The target was a DUF2513 domain-containing protein from a Gemmatimonadales bacterium, possibly just one domain of it: MKRDSILLARILKTIEAAPYDFSDTPLDLDLEGYSEDAIAYHVLLLHEAGMITASTHGISDDGRIRPRPIRLTWKGHEYLERTANGMSEEA

The starting binder was a nanobody of 122 residues: QVQLVESGGGSVQAGGSLRLSCAASGSGYRIERMGWYRQAPGKQRELVAAISRSGYATYADFVKGRFTISRDNAKNTVYLQMNSLKPEDTAVYYCKASAASYRDPEYAYPYWGQGTQVTVSS

Co-folded model of the target and the binder:
């Protein structure tokens, strides 16, 4: 599966927009246009890159690893701030 | 092509119960997230509940434990058990399913049912 930079950005923005209640409850992402497998793969990539914390111990009913995001890390916030500044300058 | 067939709507008095069903069919597609939305006259369509292919359920705040979503993956069917119904629950309820083609498994597209009327009288 190819890495999709649009999907990575949408995942990060969705996590940023979610309220954080200090329970570390994983989020359930519903991103129109993308399959559940595509979303799960990119959550895994963001976790690997240190941009999010995620639940990686969950196993779905079909025995597949189902990573689910919890929150942005410091690095994840910095990444979004840099891209948001670039988008603002384009306007 | 994915088709959705809804059933179980109708009229009930406040405090009553209804069970909605929606069966999805589509050769060459994997049915992923399924859910229910509703729209009352003069209002925007809003999420009621959704359930992932793996069974993870999400509910709107106004549900407050009154509704339960479930699915049978063998039948590609989603259910909404609606208990303790209130007049404010009166709306057209729409089934939504996300489906991915086996030939292009990275992407999934939304499909909508025709809607079923739920009327709760006091």
């Amino acid at each position: 599966m190819k890495r999709d930079s649009i999907l990575l950005a949408r995942i990060l923005k969705t996590i940023e927009a979610a309220p954080y209640d200090f329970s570390d409850t994983p989020l359930d992402l519903d991103l129109e246009g993308y399959s559940e497998d595509a979303i799960a793969y990119h959550v895994l990539l963001l976790h690997e890159a240190g941009m999010i914390t995620a639940s990686t111990h969950g196993i779905s009913d079909d025995g597949r690893i189902r990573p689910r995001p919890i929150r942005l890390t410091w690095k994840g916030h910095e990444y979004l701030e840099r891209t948001a500044n670039g988008m603002s300058e384009e306007a | 092509q994915v088709q959705l067939v809804e059933s179980g709507g109708g009229s009930v008095q406040a405090g009553g119960s209804l069970r909605l069903s929606c069966a999805a069919s589509g050769s060459g597609y994997r049915i992923e997230r399924m859910g229910w939305y509703r729209q009352a006259p003069g209002k925007q369509r809003e999420l009621v509940a959704a359930i992932s292919r793996s069974g993870y359920a999400t509910y709107a705040d106004f549900v407050k434990g009154r509704f339960t979503i479930s699915r049978d993956n063998a039948k590609n069917t989603v259910y909404l058990q609606m208990n303790s119904l209130k007049p404010e629950d009166t709306a057209v309820y729409y089934c939504k399913a996300s489906a991915a083609s086996y030939r292009d498994p990275e992407y999934a597209y939304p499909y909508w049912g025709q809607g079923t009327q739920v009327t709760v009288s006091s």

The site was largely acidic. On the target it comprised a loop from Asp28 to Ser35, the helix carrying Glu36, Asp37 and Ala40, a second loop around Ser60 and Arg66, and Arg68 on a strand. The binder met it with all three CDRs. Residues are numbered sequentially along each chain, without an antibody scheme. Every structure and every verdict on binding came from computation, and none from measurement.

With p.Tyr56Trp + p.Thr58Phe + p.Pro110Leu, the predicted interface was worse than that of the starting design. In the binder's CDR2, Tyr56 had rested against target Asp28 and Arg68, and Thr58 had hydrogen-bonded to that same aspartate. Binder Pro110, in CDR3, had only grazed target Glu32. The variant could not be placed reliably, and no single mutation could be blamed.

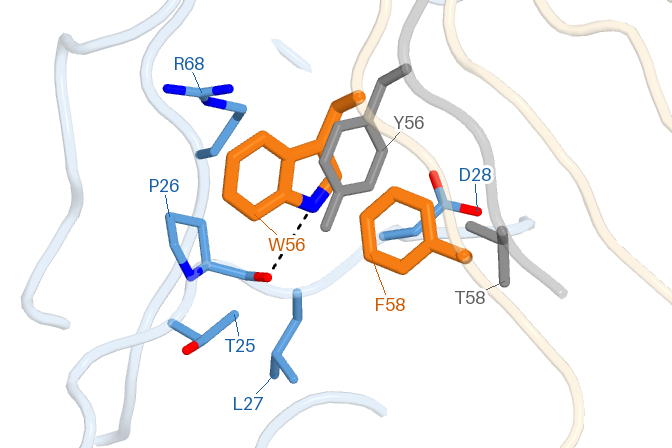
Binder p.Tyr56Trp + p.Thr58Phe near target Asp28 and Arg68, with old side chains gray, new ones orange and target residues blue. Each close-up shows one of several predicted models, with close polar atoms joined by dashes; the text follows the consensus of the predictions, so the two can differ.

Predicted binding after p.Tyr56Trp alone was weaker. Again the model found no dependable binding position. In this background, the larger indole may have fitted poorly where tyrosine lay against target Asp28 and Arg68.

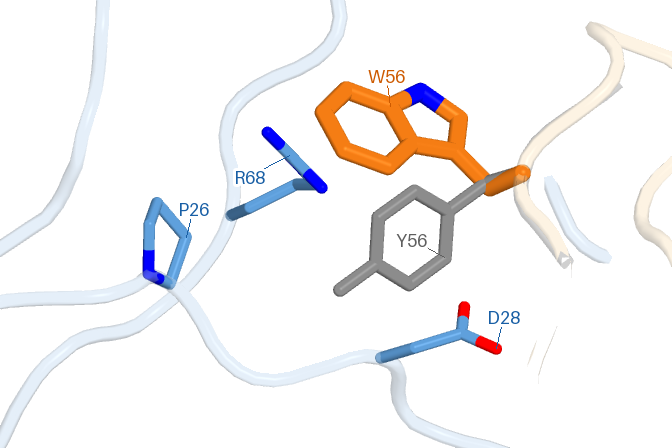
Binder p.Tyr56Trp, overlaid on the earlier pose, near target Pro26, Asp28 and Arg68.

The CDR1 mutation p.Arg33Gly was flagged as probably looser in the model than the running best. Binder Arg33 had formed salt bridges with target Asp28 and Asp30 and hydrogen-bonded to the Leu29 backbone. Glycine offered nothing to this acidic patch, which may be why its docking was uncertain.

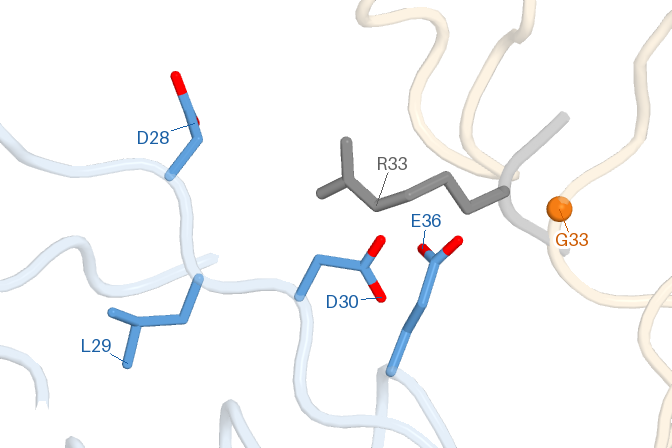
Binder p.Arg33Gly near target Asp28, Leu29, Asp30 and Glu36.

At the same position, p.Arg33Pro was predicted to disfavor binding, also without a trustworthy pose. Proline lacked the charge and could have disturbed the binder's backbone hydrogen bond to target Glu36. Since glycine also fell short, the missing arginine side chain was the simpler explanation.

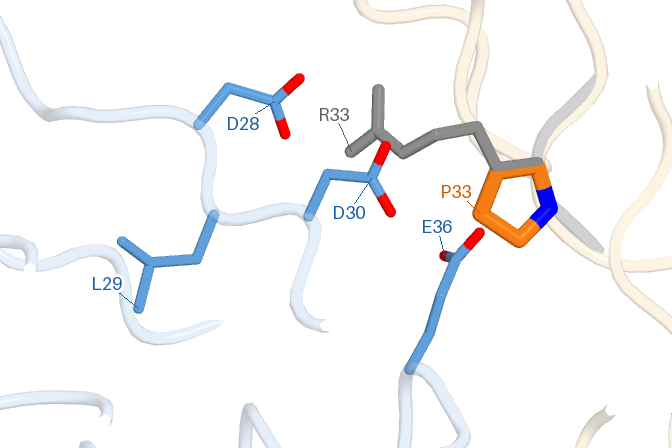
Binder p.Arg33Pro, overlaid on the earlier pose, near target Asp28, Asp30 and Glu36.

The modelled interaction between the target and the p.Ala108Gln variant suffered. Binder Ala108, in CDR3, had made a backbone-to-backbone hydrogen bond with target Gly33 and sat against Ser35. So close an approach may have left little room for glutamine, though the pose was too uncertain to tell.

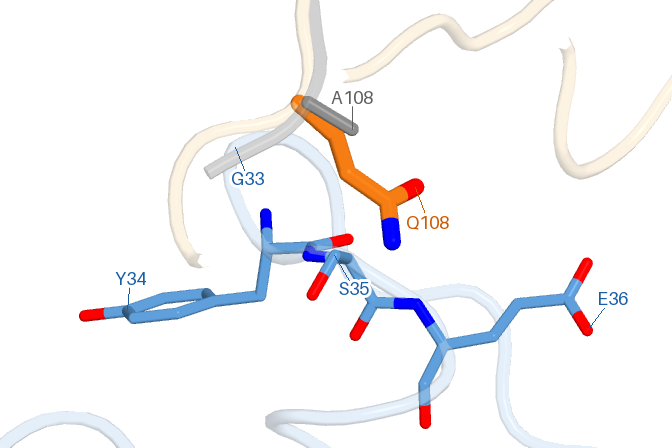
Binder p.Ala108Gln, overlaid on the earlier pose, near target Gly33, Tyr34 and Ser35.

In prediction, p.Ser54Gly was a neutral change. Binder Ser54, in CDR2, had leaned on target Ser60, whereas glycine just brushed Glu36, Ser60 and Asp61. Elsewhere, binder Lys96 gained a salt bridge to target Glu32. The serine seemed to contribute little, and the starting design remained the running best.

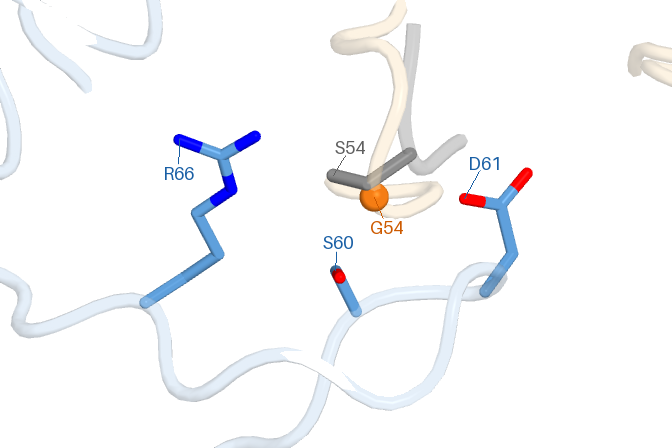
Binder p.Ser54Gly near target Ser60, Asp61 and Arg66.

The computed interface for p.Glu32Leu was worse than that of the running best. Binder Glu32, in CDR1, had touched target Ser35 and Glu36 and hydrogen-bonded to the latter's backbone. Leucine removed the like charge beside target Glu36, but its side chain could not hydrogen-bond, and no reliable pose emerged. The bond perhaps outweighed the repulsion.

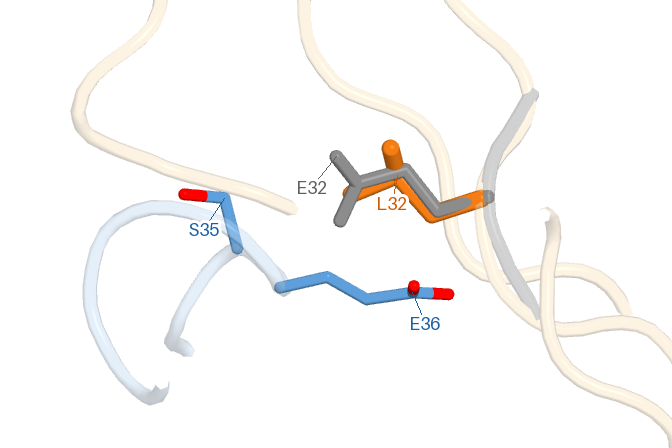
Binder p.Glu32Leu, overlaid on the earlier pose, near target Ser35 and Glu36.

Expected binding after p.Tyr56Gln was about the same. Glutamine kept tyrosine's contacts with target Asp28 and Arg68, suggesting that a ring was dispensable in this setting. Binder Arg53 gained a salt bridge to target Glu36, and binder Glu32 no longer crowded that charge, yet neither shift brought a net benefit.

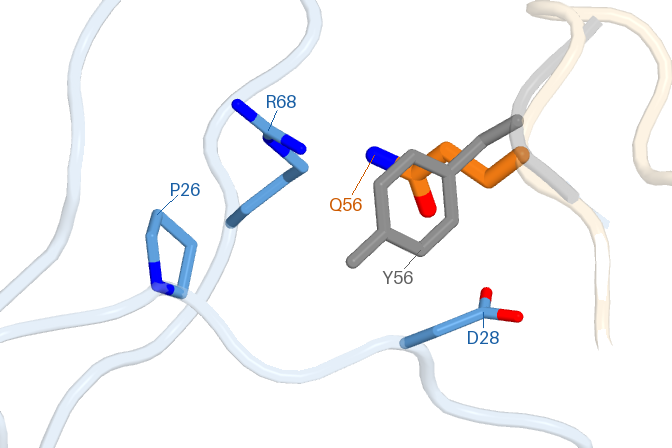
Binder p.Tyr56Gln near target Pro26, Asp28 and Arg68.

The combination p.Arg30His + p.Glu32Lys + p.Ala108Phe was modelled as probably looser than the running best. It replaced the CDR1 arginine that had paired with target Asp37, reversed the charge facing target Glu36, and put a bulky ring where alanine had met target Ser35. Any of these could have mattered, and the variant's placement was unresolved.

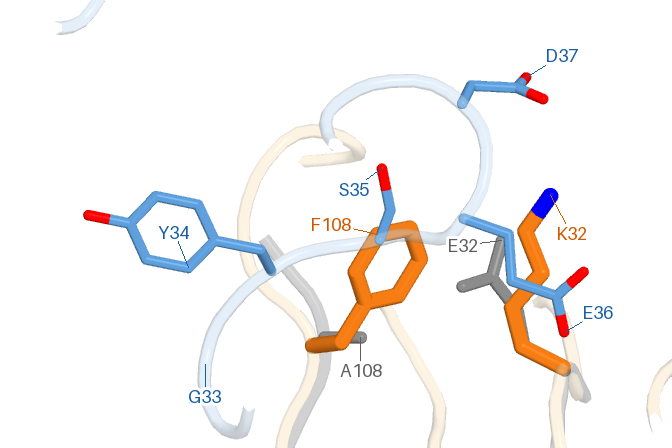
Binder p.Glu32Lys + p.Ala108Phe, overlaid on the earlier pose, near target Gly33, Ser35, Glu36 and Asp37.

Together, p.Ser54Tyr + p.Glu106Ser + p.Tyr107Lys were predicted to favor binding, and the variant became the running best. Where serine had touched only target Ser60, binder Tyr54 lay against Glu36, Ala40 and Arg66. It hydrogen-bonded to Asp37 and the Glu36 and Asp37 backbones, while its own backbone paired with that of Asp61.

In CDR3, binder Ser106 kept the backbone pairing with target Ser35 but lost glutamate's contact with Met1. Binder Lys107 only skimmed the surface where tyrosine had rested on target Tyr34. Binder Tyr56 also left target Asp28, against which binder Thr58 now nestled. The contacts pointed toward Tyr54, but this variant did not separate the three mutations.

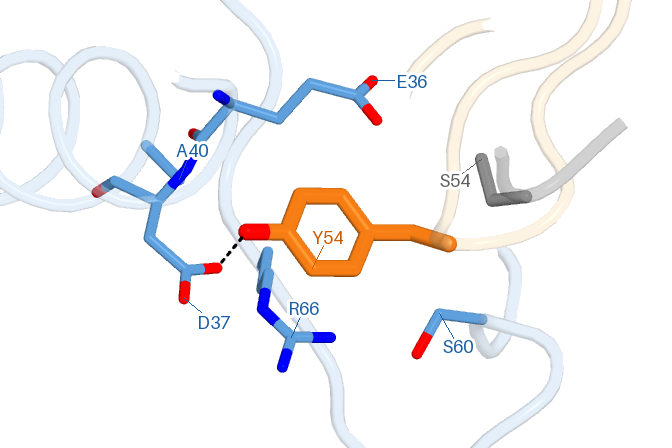
Binder p.Ser54Tyr near target Glu36, Asp37, Ala40, Ser60 and Arg66.

When p.Tyr56Trp was made in this new background, the predicted interaction benefited, and the mutation was kept. Tyrosine had by then been lying against target Ser60 and Arg68, and tryptophan lay against Arg66 and Arg68. Its broad ring suited arginine side chains, and binder Ser106 also gained a backbone hydrogen bond to target Ser35. The same mutation had hurt the starting design, so its value apparently depended on the intervening changes, perhaps through the shift away from target Asp28.

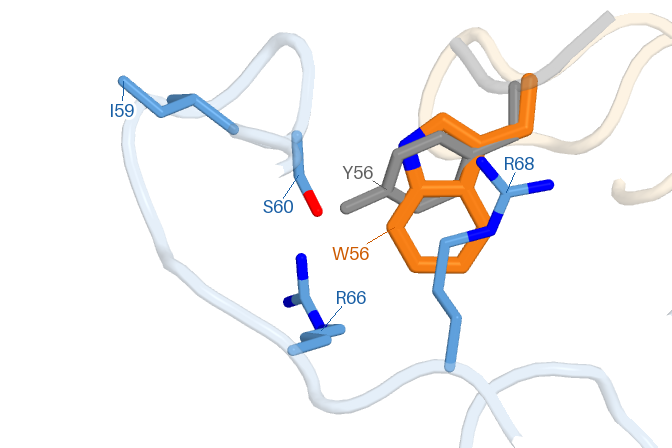
Binder p.Tyr56Trp near target Ile59, Ser60, Arg66 and Arg68.

The computed verdict on p.Glu32Asp was an improvement, and it too was carried forward. Aspartate kept the hydrogen bond to the target's Glu36 backbone and gave up contact with Ser35. Its nearby like charge was now target Glu36 instead of Asp37. Binder Tyr54 gained contact with target Ser60, while binder Ser106 lost its recently added bond. The shorter side chain may have fitted more comfortably, but the contacts did not clearly explain the gain.

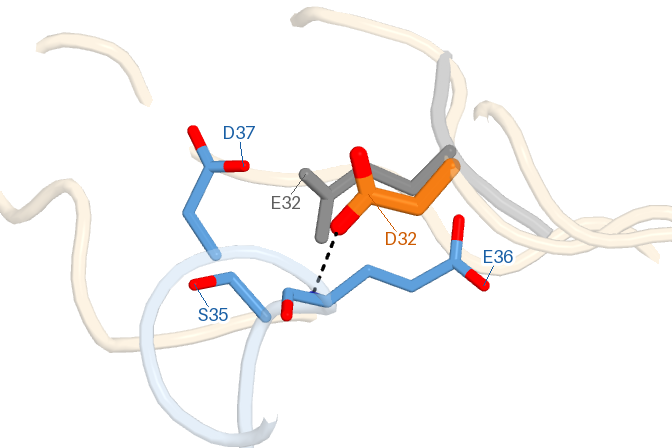
Binder p.Glu32Asp near target Ser35, Glu36 and Asp37.

The predicted interface for p.Pro105Asp was about equal to that of the running best, and the mutation was not retained. Both residues at this CDR3 position hydrogen-bonded to target Ser35 through their backbone, which plausibly left the side chain unimportant.

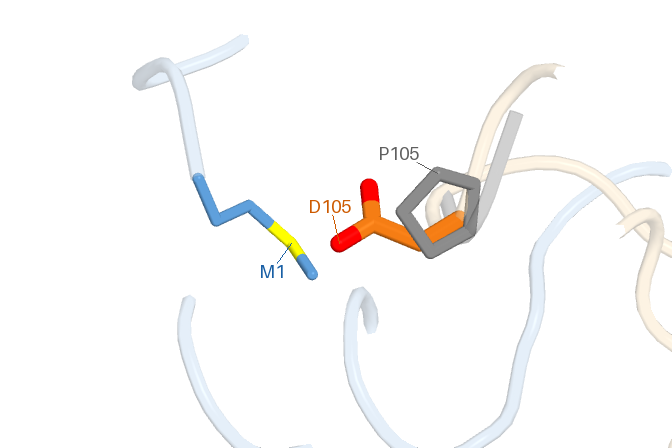
Binder p.Pro105Asp near target Met1.

Modelled binding after p.Ala108Val was far weaker. Valine kept the backbone bond to target Gly33 and pressed on Gly33 and Tyr34 as well as Ser35, but binder Arg33 lost its backbone hydrogen bond to target Glu36. As with glutamine, extra bulk probably disturbed a close fit, despite the added contact here.

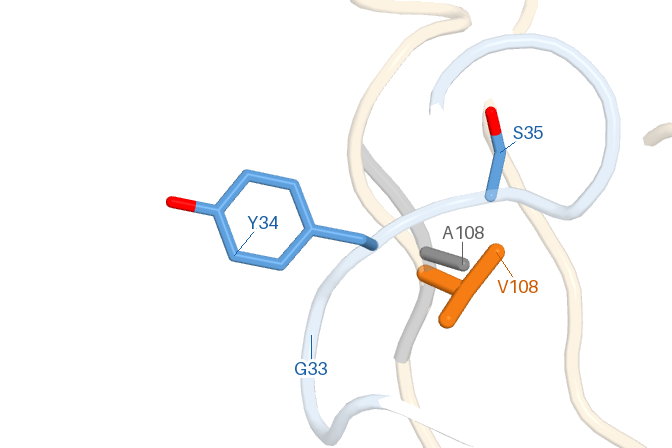
Binder p.Ala108Val near target Gly33, Tyr34 and Ser35.

The p.Tyr54Arg variant was predicted to bind far more loosely than the running best. Arginine still touched target Ser60 and Arg66, but lost tyrosine's hydrogen bonds and its contact with the helix. It also brought a positive charge beside target Arg66, which likely compounded the loss.

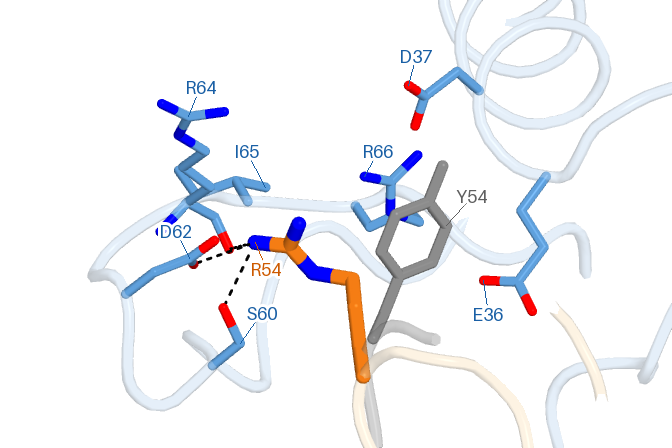
Binder p.Tyr54Arg near target Glu36, Asp37, Ser60 and Arg66.

Within CDR1, p.Asp32Gly disfavored binding in the model. Glycine scarcely reached target Glu36 and lost the hydrogen bond to its backbone, while binder Arg53 lost its salt bridge to target Asp37. As with leucine, removing the like charge apparently did not repay the lost bond.

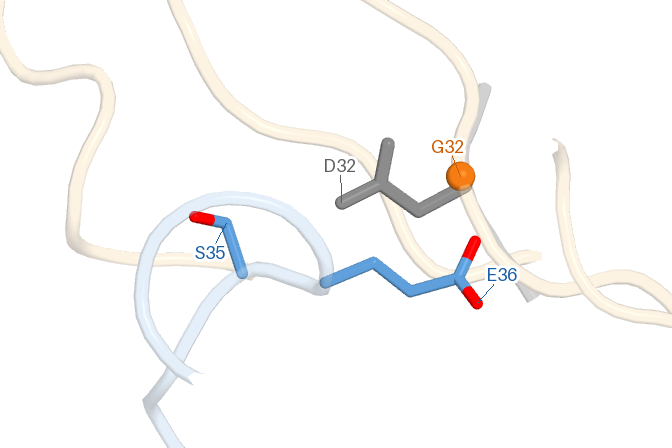
Binder p.Asp32Gly near target Ser35 and Glu36.

The computed interaction between the target and the p.Arg53Lys variant was essentially unaffected, so arginine stayed. Lysine at this CDR2 position preserved the salt bridge to target Asp37 and the backbone hydrogen bond to Glu36. It also avoided the like charge of target Arg66, without evident gain. Either cation seemed adequate.

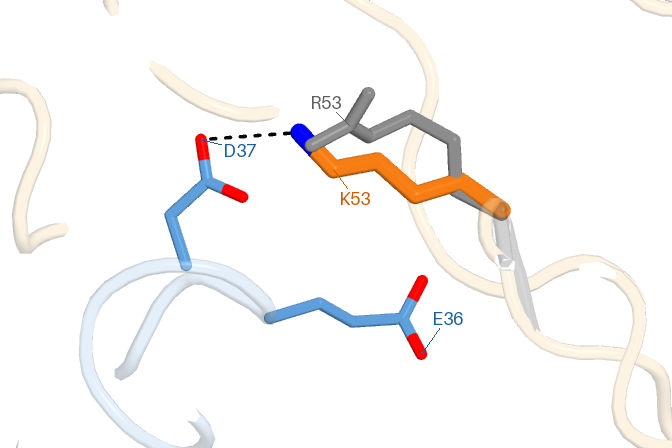
Binder p.Arg53Lys near target Glu36 and Asp37.

By prediction, p.Tyr54His was a setback. Histidine touched target Ser60 and Arg66 and hydrogen-bonded to the latter, but lost the bonds to Glu36, Asp37 and Asp61. Together with the arginine result, this suggested that tyrosine's value lay in spanning the target's helix and second loop.

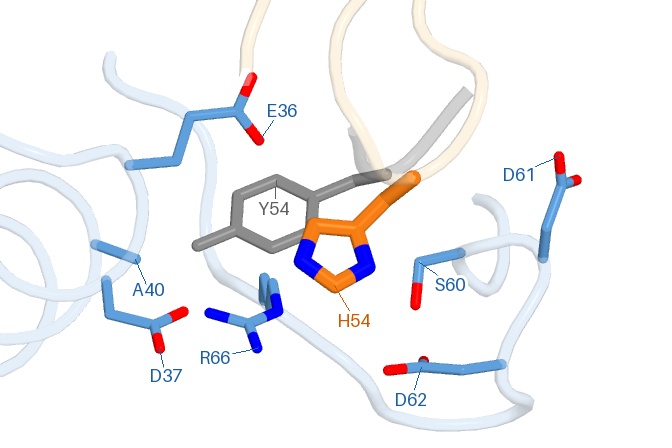
Binder p.Tyr54His near target Glu36, Asp37, Ser60, Asp61 and Arg66.

The best design overall carried p.Glu32Asp + p.Ser54Tyr + p.Tyr56Trp + p.Glu106Ser + p.Tyr107Lys. It had a confidently modelled interface and was predicted to bind far better than the starting design.

Its sequence was: QVQLVESGGGSVQAGGSLRLSCAASGSGYRIDRMGWYRQAPGKQRELVAAISRYGWATYADFVKGRFTISRDNAKNTVYLQMNSLKPEDTAVYYCKASAASYRDPSKAYPYWGQGTQVTVSS

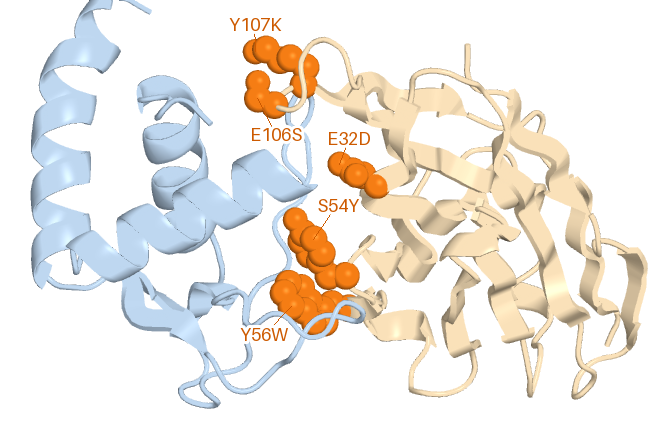
The whole final complex, with the target pale blue, the binder pale orange and the side chains that differ from the start as orange spheres.

The predictions favored positive charges facing the target's aspartates: binder Arg33 against Asp28 and Asp30, and arginine or lysine at binder position 53 against Asp37. Binder Arg30 also paired with target Asp37, and Thr58 hydrogen-bonded to target Asp28, though neither was tested alone. Binder position 32 did best with a short hydrogen-bonding side chain, aspartate, directed at the target's Glu36 backbone. Tyrosine was preferred at binder position 54, bridging the target's helix and Ser60 loop. Tryptophan at position 56 helped against target Arg66 and Arg68, but only in the background containing Tyr54, Ser106 and Lys107.

CDR3 held target Gly33 and Ser35 mainly through its backbone, tolerating aspartate at position 105 but favoring a small alanine at 108. The predictions argued against enlarging binder Ala108, giving up Arg33, putting glycine or leucine at position 32, and trading Tyr54 for histidine or, especially, arginine.